# A nanobody against the UPF0301 protein DCY57_09190

The target was the UPF0301 protein DCY57_09190 from Bacteroidota, or possibly one domain of it.

Target sequence: MIKDHLQLKAGALLISPPMQWDPNFRRTVVFLCEHSDSGSFGLILNRPLSLVMEQVFEDMEGFGEEIRWGGPVQPETLHFLHRIPEIITGGDEVLPGIFWGGDFEMLKAGVRTKQVHSEDVRFFLGYSGWSTGQLSGEIEEGGWIVSESNPHTIFETSESALWRESLLQKGGSYAVLANFPDHPTLN

Starting nanobody: QVQLVESGGGSVQAGGSLRLSCAASGQTSRILRLGWFRQAPGKEREGVAALRTSDLSTYYADSVKGRFTVSLDNAKNTVYLQMNSLKPEDTALYYCAATATILVQGVPVDVFLYWGQGTQVTVSA

Modelled complex:
């Protein structure tokens, strides 16, 4: 039916189906930063924490980019995605133009010199993790819809629209799922 | 996991006083610093006062030194900001904040991770 495991690789999006009951992942879109024989690492793109970088980091005054909840694992660990490798080096290119991590001191310096802007980076506390074979099994059981990603999805699509728009862009029967109500009692 | 609840804000005439309270709950034993921040309309947020929990040493922004006092009641897990000789330029939304240690690329950093909702202070001329 769906062959999502054949497309499963770093840089994929994992879209929760509308009947997802796990409160950690309901109505989420996860960007898969790493997928290998040792497991998978992802960041939830659309769960804001109502925190901004300048509130949290005393040396980032004036930089009001939001911090998101990347997932339940290691909630005290900061991760980031960016599209400016000329300024922030040392990260991993997950897809062309999308980098995971890098030299945080270079990021802070770029903020001070106004070279780094809010639309260039995304920040996360915690992450979503899967052990060997776990993610593939969840996909086979219908727990995730796998889609392709691009820089627009990561850096430009609004968090409140992301889940619905990701389903619409995938199209076909998935576009129908985008209209499912957000209330469990309507099931 | 720390929750902060501010109280004590309100309106006062210039020269008056207010006392803000911030009750901390949850895993409070690991908090290294507690502080007060404020943000006036159209301005950037600024640190006002802070306290290190280990030795109760304090820090104050130059604009409030001698007028504001931060203190901690360990028994109640409550930090206070006593604000005296208030001026119209003290008008702002005041936030209580507490630090936690987070990891950035494996390096521990003490950051203000926990924030209250804020309490409004308005000082009329």
């Amino acid at each position: 039916m769906i062959k999502d495991h054949l497309q499963l690789k770093a840089g994929a999006l994992l879209i929760s189906p509308p009947m997802q009951w796990d409160p950690n992942f309901r109505r989420t879109v996860v960007f898969l930063c790493e997928h290998s024989d040792s497991g998978s690492f992802g960041l939830i793109l659309n769960r804001p924490l109502s925190l901004v970088m300048e509130q949290v980091f005393e040396d980032m005054e004036g930089f009001g980019e939001e911090i998101r909840w990347g997932g339940p694992v290691q909630p005290e660990t900061l991760h980031f995605l960016h599209r400016i490798p000329e300024i922030i080096t040392g990260g991993d290119e997950v897809l062309p133009g999308i980098f995971w991590g890098g030299d945080f001191e270079m990021l802070k310096a770029g903020v001070r010199t106004k070279q780094v802007h809010s639309e260039d980076v995304r920040f996360f506390l915690g992450y979503s993790g899967w052990s060997t074979g776990q993610l593939s099994g969840e996909i086979e059981e219908g727990g995730w819809i796998v889609s392709e990603s691009n820089p627009h999805t990561i850096f430009e699509t609004s968090e409140s629209a992301l889940w619905r728009e990701s389903l619409l862009q995938k199209g076909g029967s998935y576009a129908v799922l985008a209209n499912f109500p957000d209330h469990p009692t309507l099931n | 996991q720390v929750q902060l609840v501010e109280s004590g804000g309100g309106s006062v005439q210039a020269g008056g006083s207010l006392r803000l309270s911030c009750a901390a709950s949850g895993q409070t034993s690991r908090i290294l610093r507690l502080g007060w921040f404020r943000q006036a309309p159209g301005k950037e947020r600024e640190g006002v006062a802070a306290l290190r929990t280990s030795d109760l040493s304090t820090y104050y922004a130059d604009s409030v030194k001698g007028r504001f006092t931060v203190s901690l009641d360990n028994a109640k897990n409550t930090v206070y900001l006593q604000m005296n000789s208030l001026k119209p330029e003290d008008t702002a939304l005041y936030y209580c904040a507490a630090t936690a240690t987070i990891l950035v690329q494996g390096v521990p950093v003490d950051v203000f991770l926990y924030w209250g909702q804020g309490t409004q202070v308005t000082v009329s001329a």

All structures and binding effects described here were inferred by computation, and none was observed experimentally. Residues are numbered sequentially along each chain, without an antibody numbering scheme.

The site on the target combined nonpolar side chains, including V56, F57, L78 and F104, with the acidic E58 and E76. The nanobody met it mainly through CDR3, while R33 in its CDR1 formed a salt bridge with target E58. Each variant was made from, and compared with, the best design up to that point, called the working design.

## 1. Q to S at position 105

The variant with Q to S at position 105 in CDR3 was predicted to bind better than the starting nanobody. The glutamine had only grazed target G102, whereas the serine hydrogen-bonded to its backbone. A short polar side chain probably suited this close approach and had less flexibility to lose. The edit was carried forward.

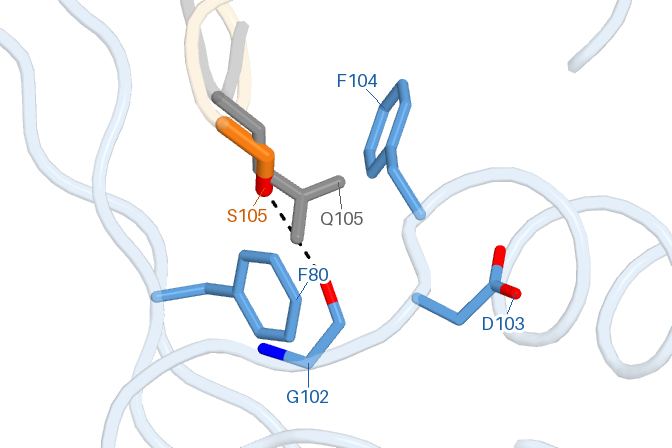
Q to S at binder position 105 near target F80, G102, D103 and F104, with the old side chain gray, the new one orange and target residues blue. Throughout, dashed lines are the polar contacts of just the one model drawn; the text counts only contacts that most of the models share.

## 2. L to N at position 113

With L to N at position 113 in CDR3, the nanobody was expected to fall far short of the working design. The leucine had lightly touched target L51 and L125. The variant could not be placed reliably on the target, so its contacts were unknown, but a polar amide was plausibly ill suited to these nonpolar neighbors. Leucine stayed.

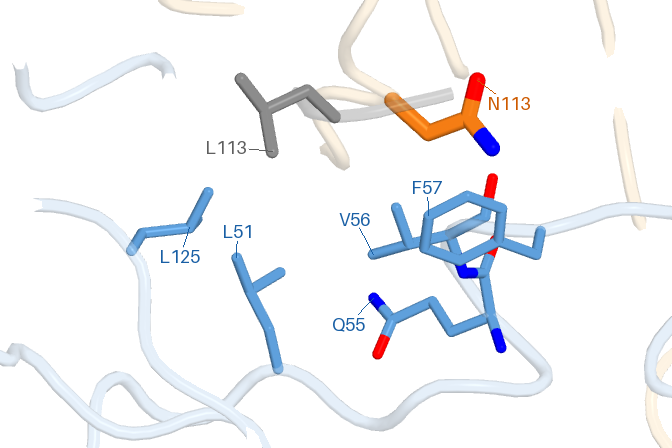
L to N at binder position 113, overlaid on the earlier design's pose beside target L51, V56, F57 and L125.

## 3. V to Y at position 109

Under V to Y at position 109 in CDR3, predicted affinity went up. Valine had scarcely reached target F57, but tyrosine packed against both F57 and F104 and hydrogen-bonded to target E105. Elsewhere, binder V104 lost its packing on F57, and binder S105 its bond to G102. The aromatic ring and its hydroxyl apparently more than repaid those losses, and this variant became the working design.

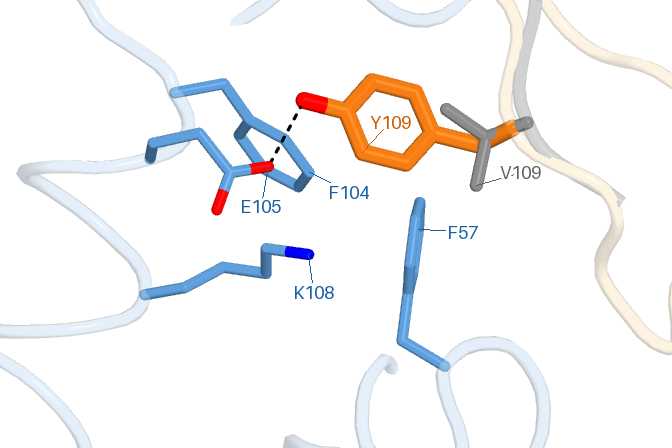
V to Y at binder position 109, with target F57, F104, E105 and K108.

## 4. L to G at position 56

In terms of computed binding, L to G at position 56 in CDR2 was neither a gain nor a loss. Neither residue made lasting contact with the target, which probably explained why a whole side chain was dispensable. The edit was not adopted.

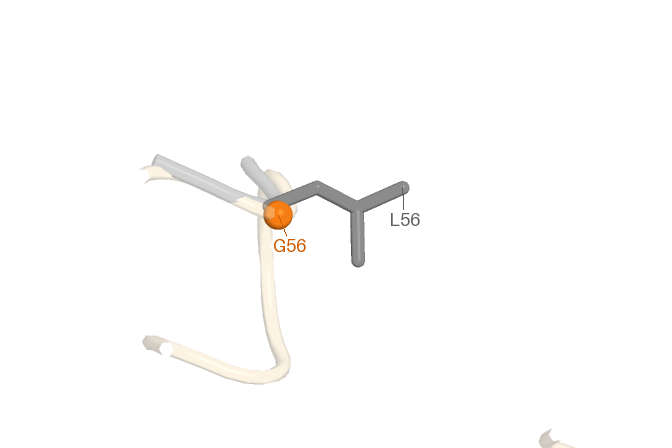
L to G at binder position 56, with no target residue near enough to be drawn.

## 5. I to N at position 102

The variant with I to N at position 102 in CDR3 was predicted to be a far worse binder than the working design. Isoleucine had rested against target F57 and E76, and no trustworthy pose emerged with asparagine. Since the two residues are similar in size, the likely cause was the exchange of hydrocarbon for a polar group beside the F57 ring. Isoleucine was retained.

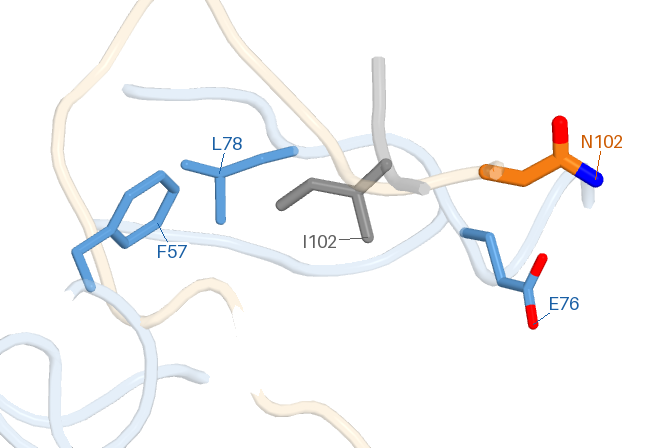
I to N at binder position 102, overlaid on the earlier design's pose beside target F57, E76 and L78.

## 6. V to P at position 111

With V to P at position 111 in CDR3, the nanobody was expected to underperform the working design by a wide margin. Proline packed against target V56 and F57, as valine had. Binder S105 regained its bond to G102, while binder Y114 lost a hydrogen bond that it made to target E76 in the working design. These changes did not clearly explain so large a drop. Proline's rigid backbone may have strained the loop, and valine was kept.

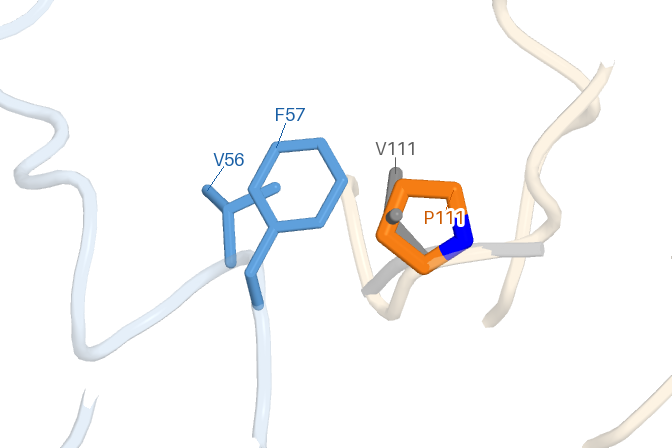
V to P at binder position 111, with target V56 and F57.

## 7. Y to R at position 109

Under Y to R at position 109, predicted affinity went down. Arginine still packed on target F104 and replaced the hydrogen bond to E105 with a salt bridge, but it gave up F57 and brought a positive charge close to target K108. Binder V104 and S105 recovered their contacts with F57 and G102, respectively. Repulsion and reduced aromatic packing probably outweighed these gains, and tyrosine stayed.

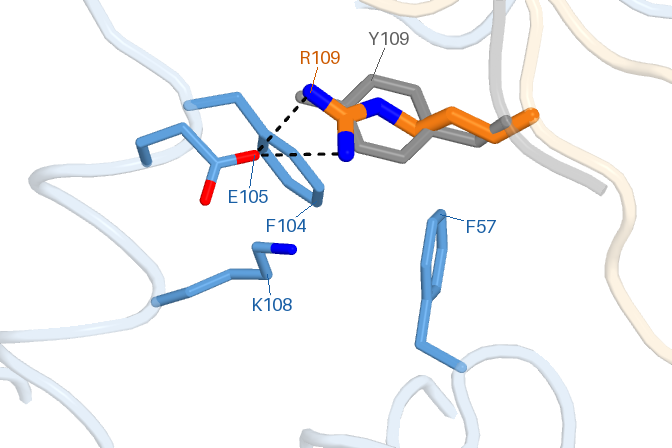
Y to R at binder position 109, with target F57, F104, E105 and K108.

## 8. Y to S at position 109

For modelled binding, Y to S at position 109 was a large step backward. Serine only brushed target F57, with neither the packing on F104 nor the bond to E105. A new salt bridge from binder R30 to target E76 and the return of the S105 bond did not compensate. A hydroxyl evidently needed the bulk and reach of the ring to be useful here, and the edit was dropped.

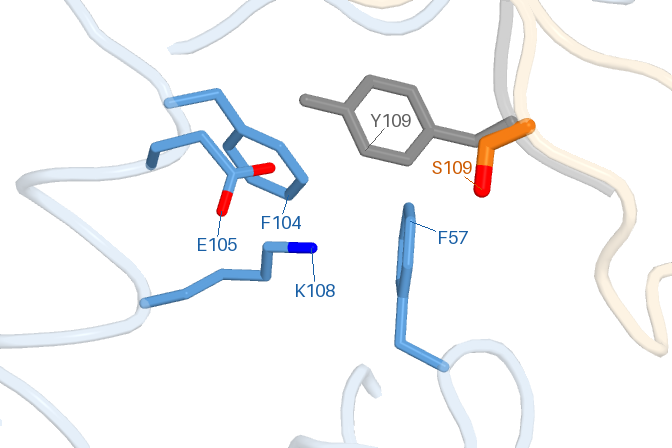
Y to S at binder position 109, with target F57, F104, E105 and K108.

## 9. L to E at position 113

The variant with L to E at position 113 was predicted to bind far worse than the working design, in which the leucine now packed against target L125. Glutamate made only glancing contact with target L51, V56, P75 and L125, and binder I102 and Y114 both lost their contacts with target E76. A carboxylate among nonpolar residues would have shed water without gaining a partner, a likely source of the penalty. The edit was discarded.

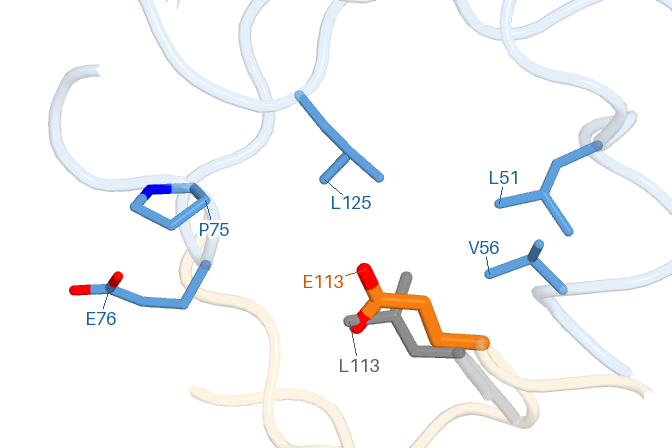
L to E at binder position 113, with target L51, V56, P75, E76 and L125.

## 10. T to V at position 101

With T to V at position 101 in CDR3, the nanobody was expected to track the working design closely. Both side chains merely skimmed target E76. Swapping a hydroxyl for a methyl group preserved the shape and seemed to matter little at the edge of the interface. Threonine remained.

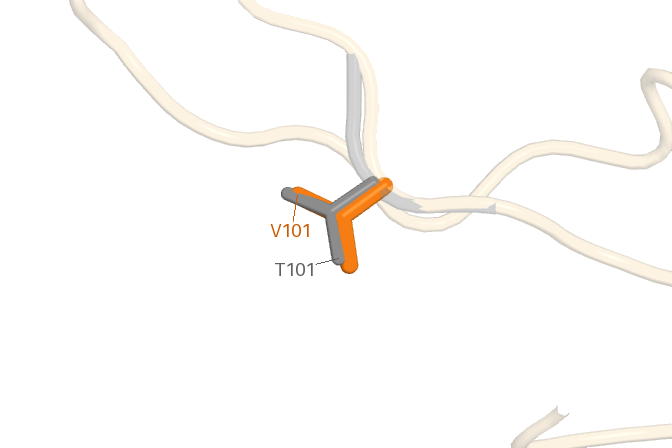
T to V at binder position 101, with no target residue close enough to appear.

## 11. L to F at position 113

Under L to F at position 113, computed affinity fell steeply. Phenylalanine packed against target L51 and V56 as well as leucine's partner, L125. However, binder I102 lost its packing on target F57, F112 its backbone hydrogen bond with target V56, and W115 its packing on target Q55. The larger ring appeared to win local contact by displacing its neighbors, so leucine was kept.

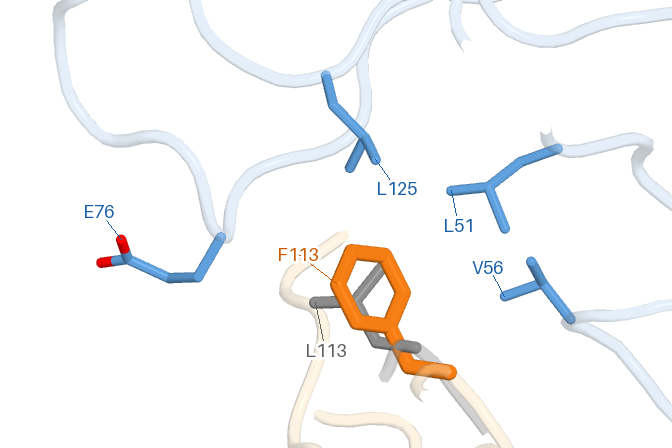
L to F at binder position 113, with target L51, V56, E76 and L125.

## 12. F to W at position 112

In terms of predicted binding, F to W at position 112 in CDR3 was an improvement. Tryptophan preserved the backbone hydrogen bond with target V56 and the packing on target E58, and added a hydrogen bond to E58. Its indole NH, a donor that phenylalanine lacks, probably accounted for the gain. The edit entered the working design.

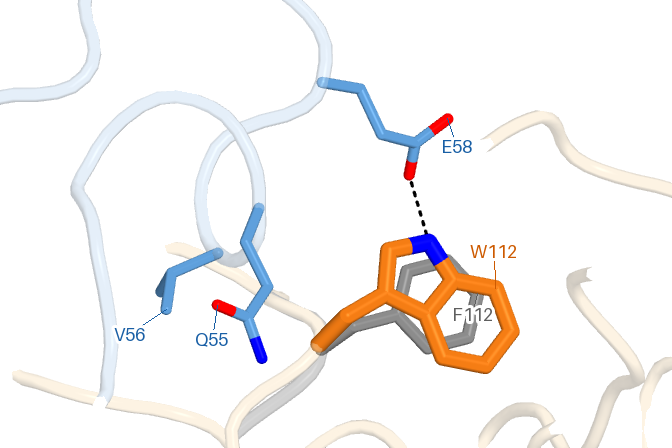
F to W at binder position 112, with target Q55, V56 and E58.

## 13. I to V at position 102

The variant with I to V at position 102 was predicted to bind about as well as the working design. Valine lost isoleucine's contact with target F57, kept E76, and packed on target T77 and L78. Together with the asparagine variant, this suggested that a branched nonpolar side chain mattered more than its exact partners. The working design kept isoleucine.

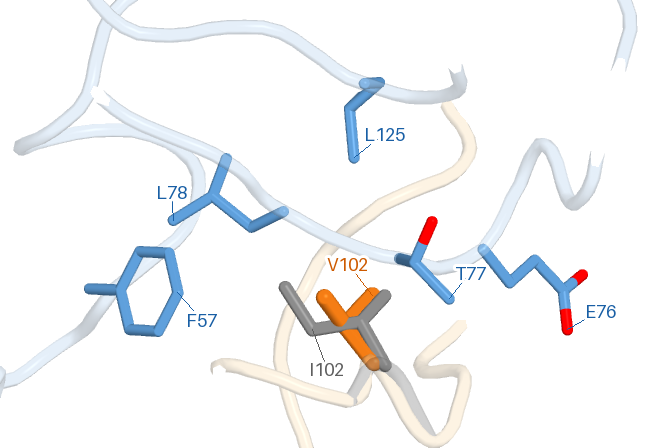
I to V at binder position 102, with target F57, E76, T77, L78 and L125.

## 14. L to P at position 103

With L to P at position 103 in CDR3, the nanobody was expected to roughly match the working design. Leucine had formed backbone hydrogen bonds with target E76 and L78. Proline, which has no backbone NH, kept only the link to L78 but packed on target T77. Binder V104 gained contact with target F80 and S105 regained its bond to G102, while I102 lost F57. The changes apparently balanced, and the edit was not carried forward.

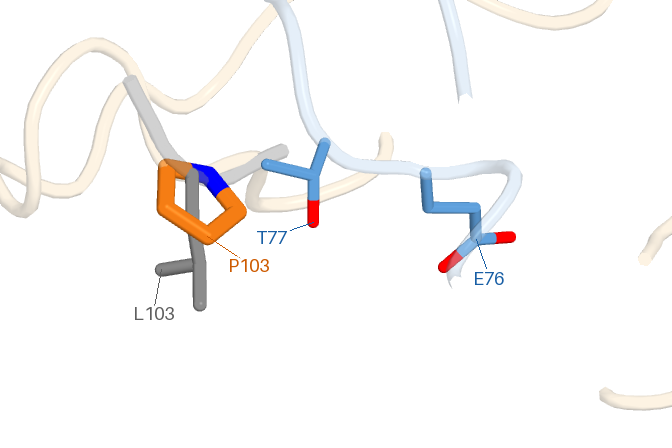
L to P at binder position 103, with target E76 and T77.

## 15. L to D at position 113

Under L to D at position 113, predicted affinity dropped sharply. Leucine's packing on target L125 gave way to faint contact with L51 and L125, and binder I102 and Y114 lost their hold on target E76. As with glutamate, a charge in nonpolar surroundings was the probable cause. Leucine stayed.

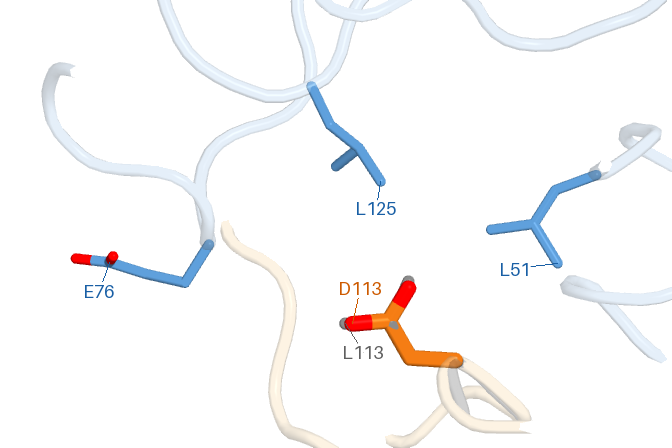
L to D at binder position 113, with target L51, E76 and L125.

## What the target favored

The best design was variant 12, which combined Q to S at position 105, V to Y at position 109 and F to W at position 112. It was predicted to bind far better than the starting nanobody, with a confidently modelled interface.

Final nanobody: QVQLVESGGGSVQAGGSLRLSCAASGQTSRILRLGWFRQAPGKEREGVAALRTSDLSTYYADSVKGRFTVSLDNAKNTVYLQMNSLKPEDTALYYCAATATILVSGVPYDVWLYWGQGTQVTVSA

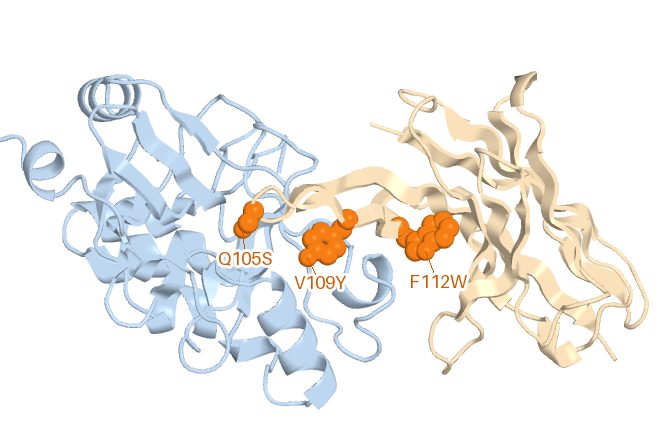
The final complex, with the target pale blue, the binder pale orange and the side chains that differ from the start shown as orange spheres.

The predictions favored a CDR3 that paired with the target backbone through binder positions 103 and 112, and covered target V56, F57, L78 and F104 with nonpolar side chains at 102, 104 and 111. They also favored aromatic residues able to donate a hydrogen bond to a glutamate: tyrosine at 109 for target E105 and tryptophan at 112 for E58. Serine was preferred to glutamine at 105, although its bond to G102 was absent from the final model. Binder R33, Y114 and W115 contacted target E58, E76 and Q55, respectively, but were never varied.

Binder position 113 appeared to need both the size and the nonpolar character of leucine, since polar, acidic and aromatic replacements all fared far worse. Position 102 accepted isoleucine or valine, and the edits at 56, 101 and 103 made little difference. The predictions argued against asparagine at 102, proline at 111 and, at 109, either a small side chain or a positive charge beside target K108.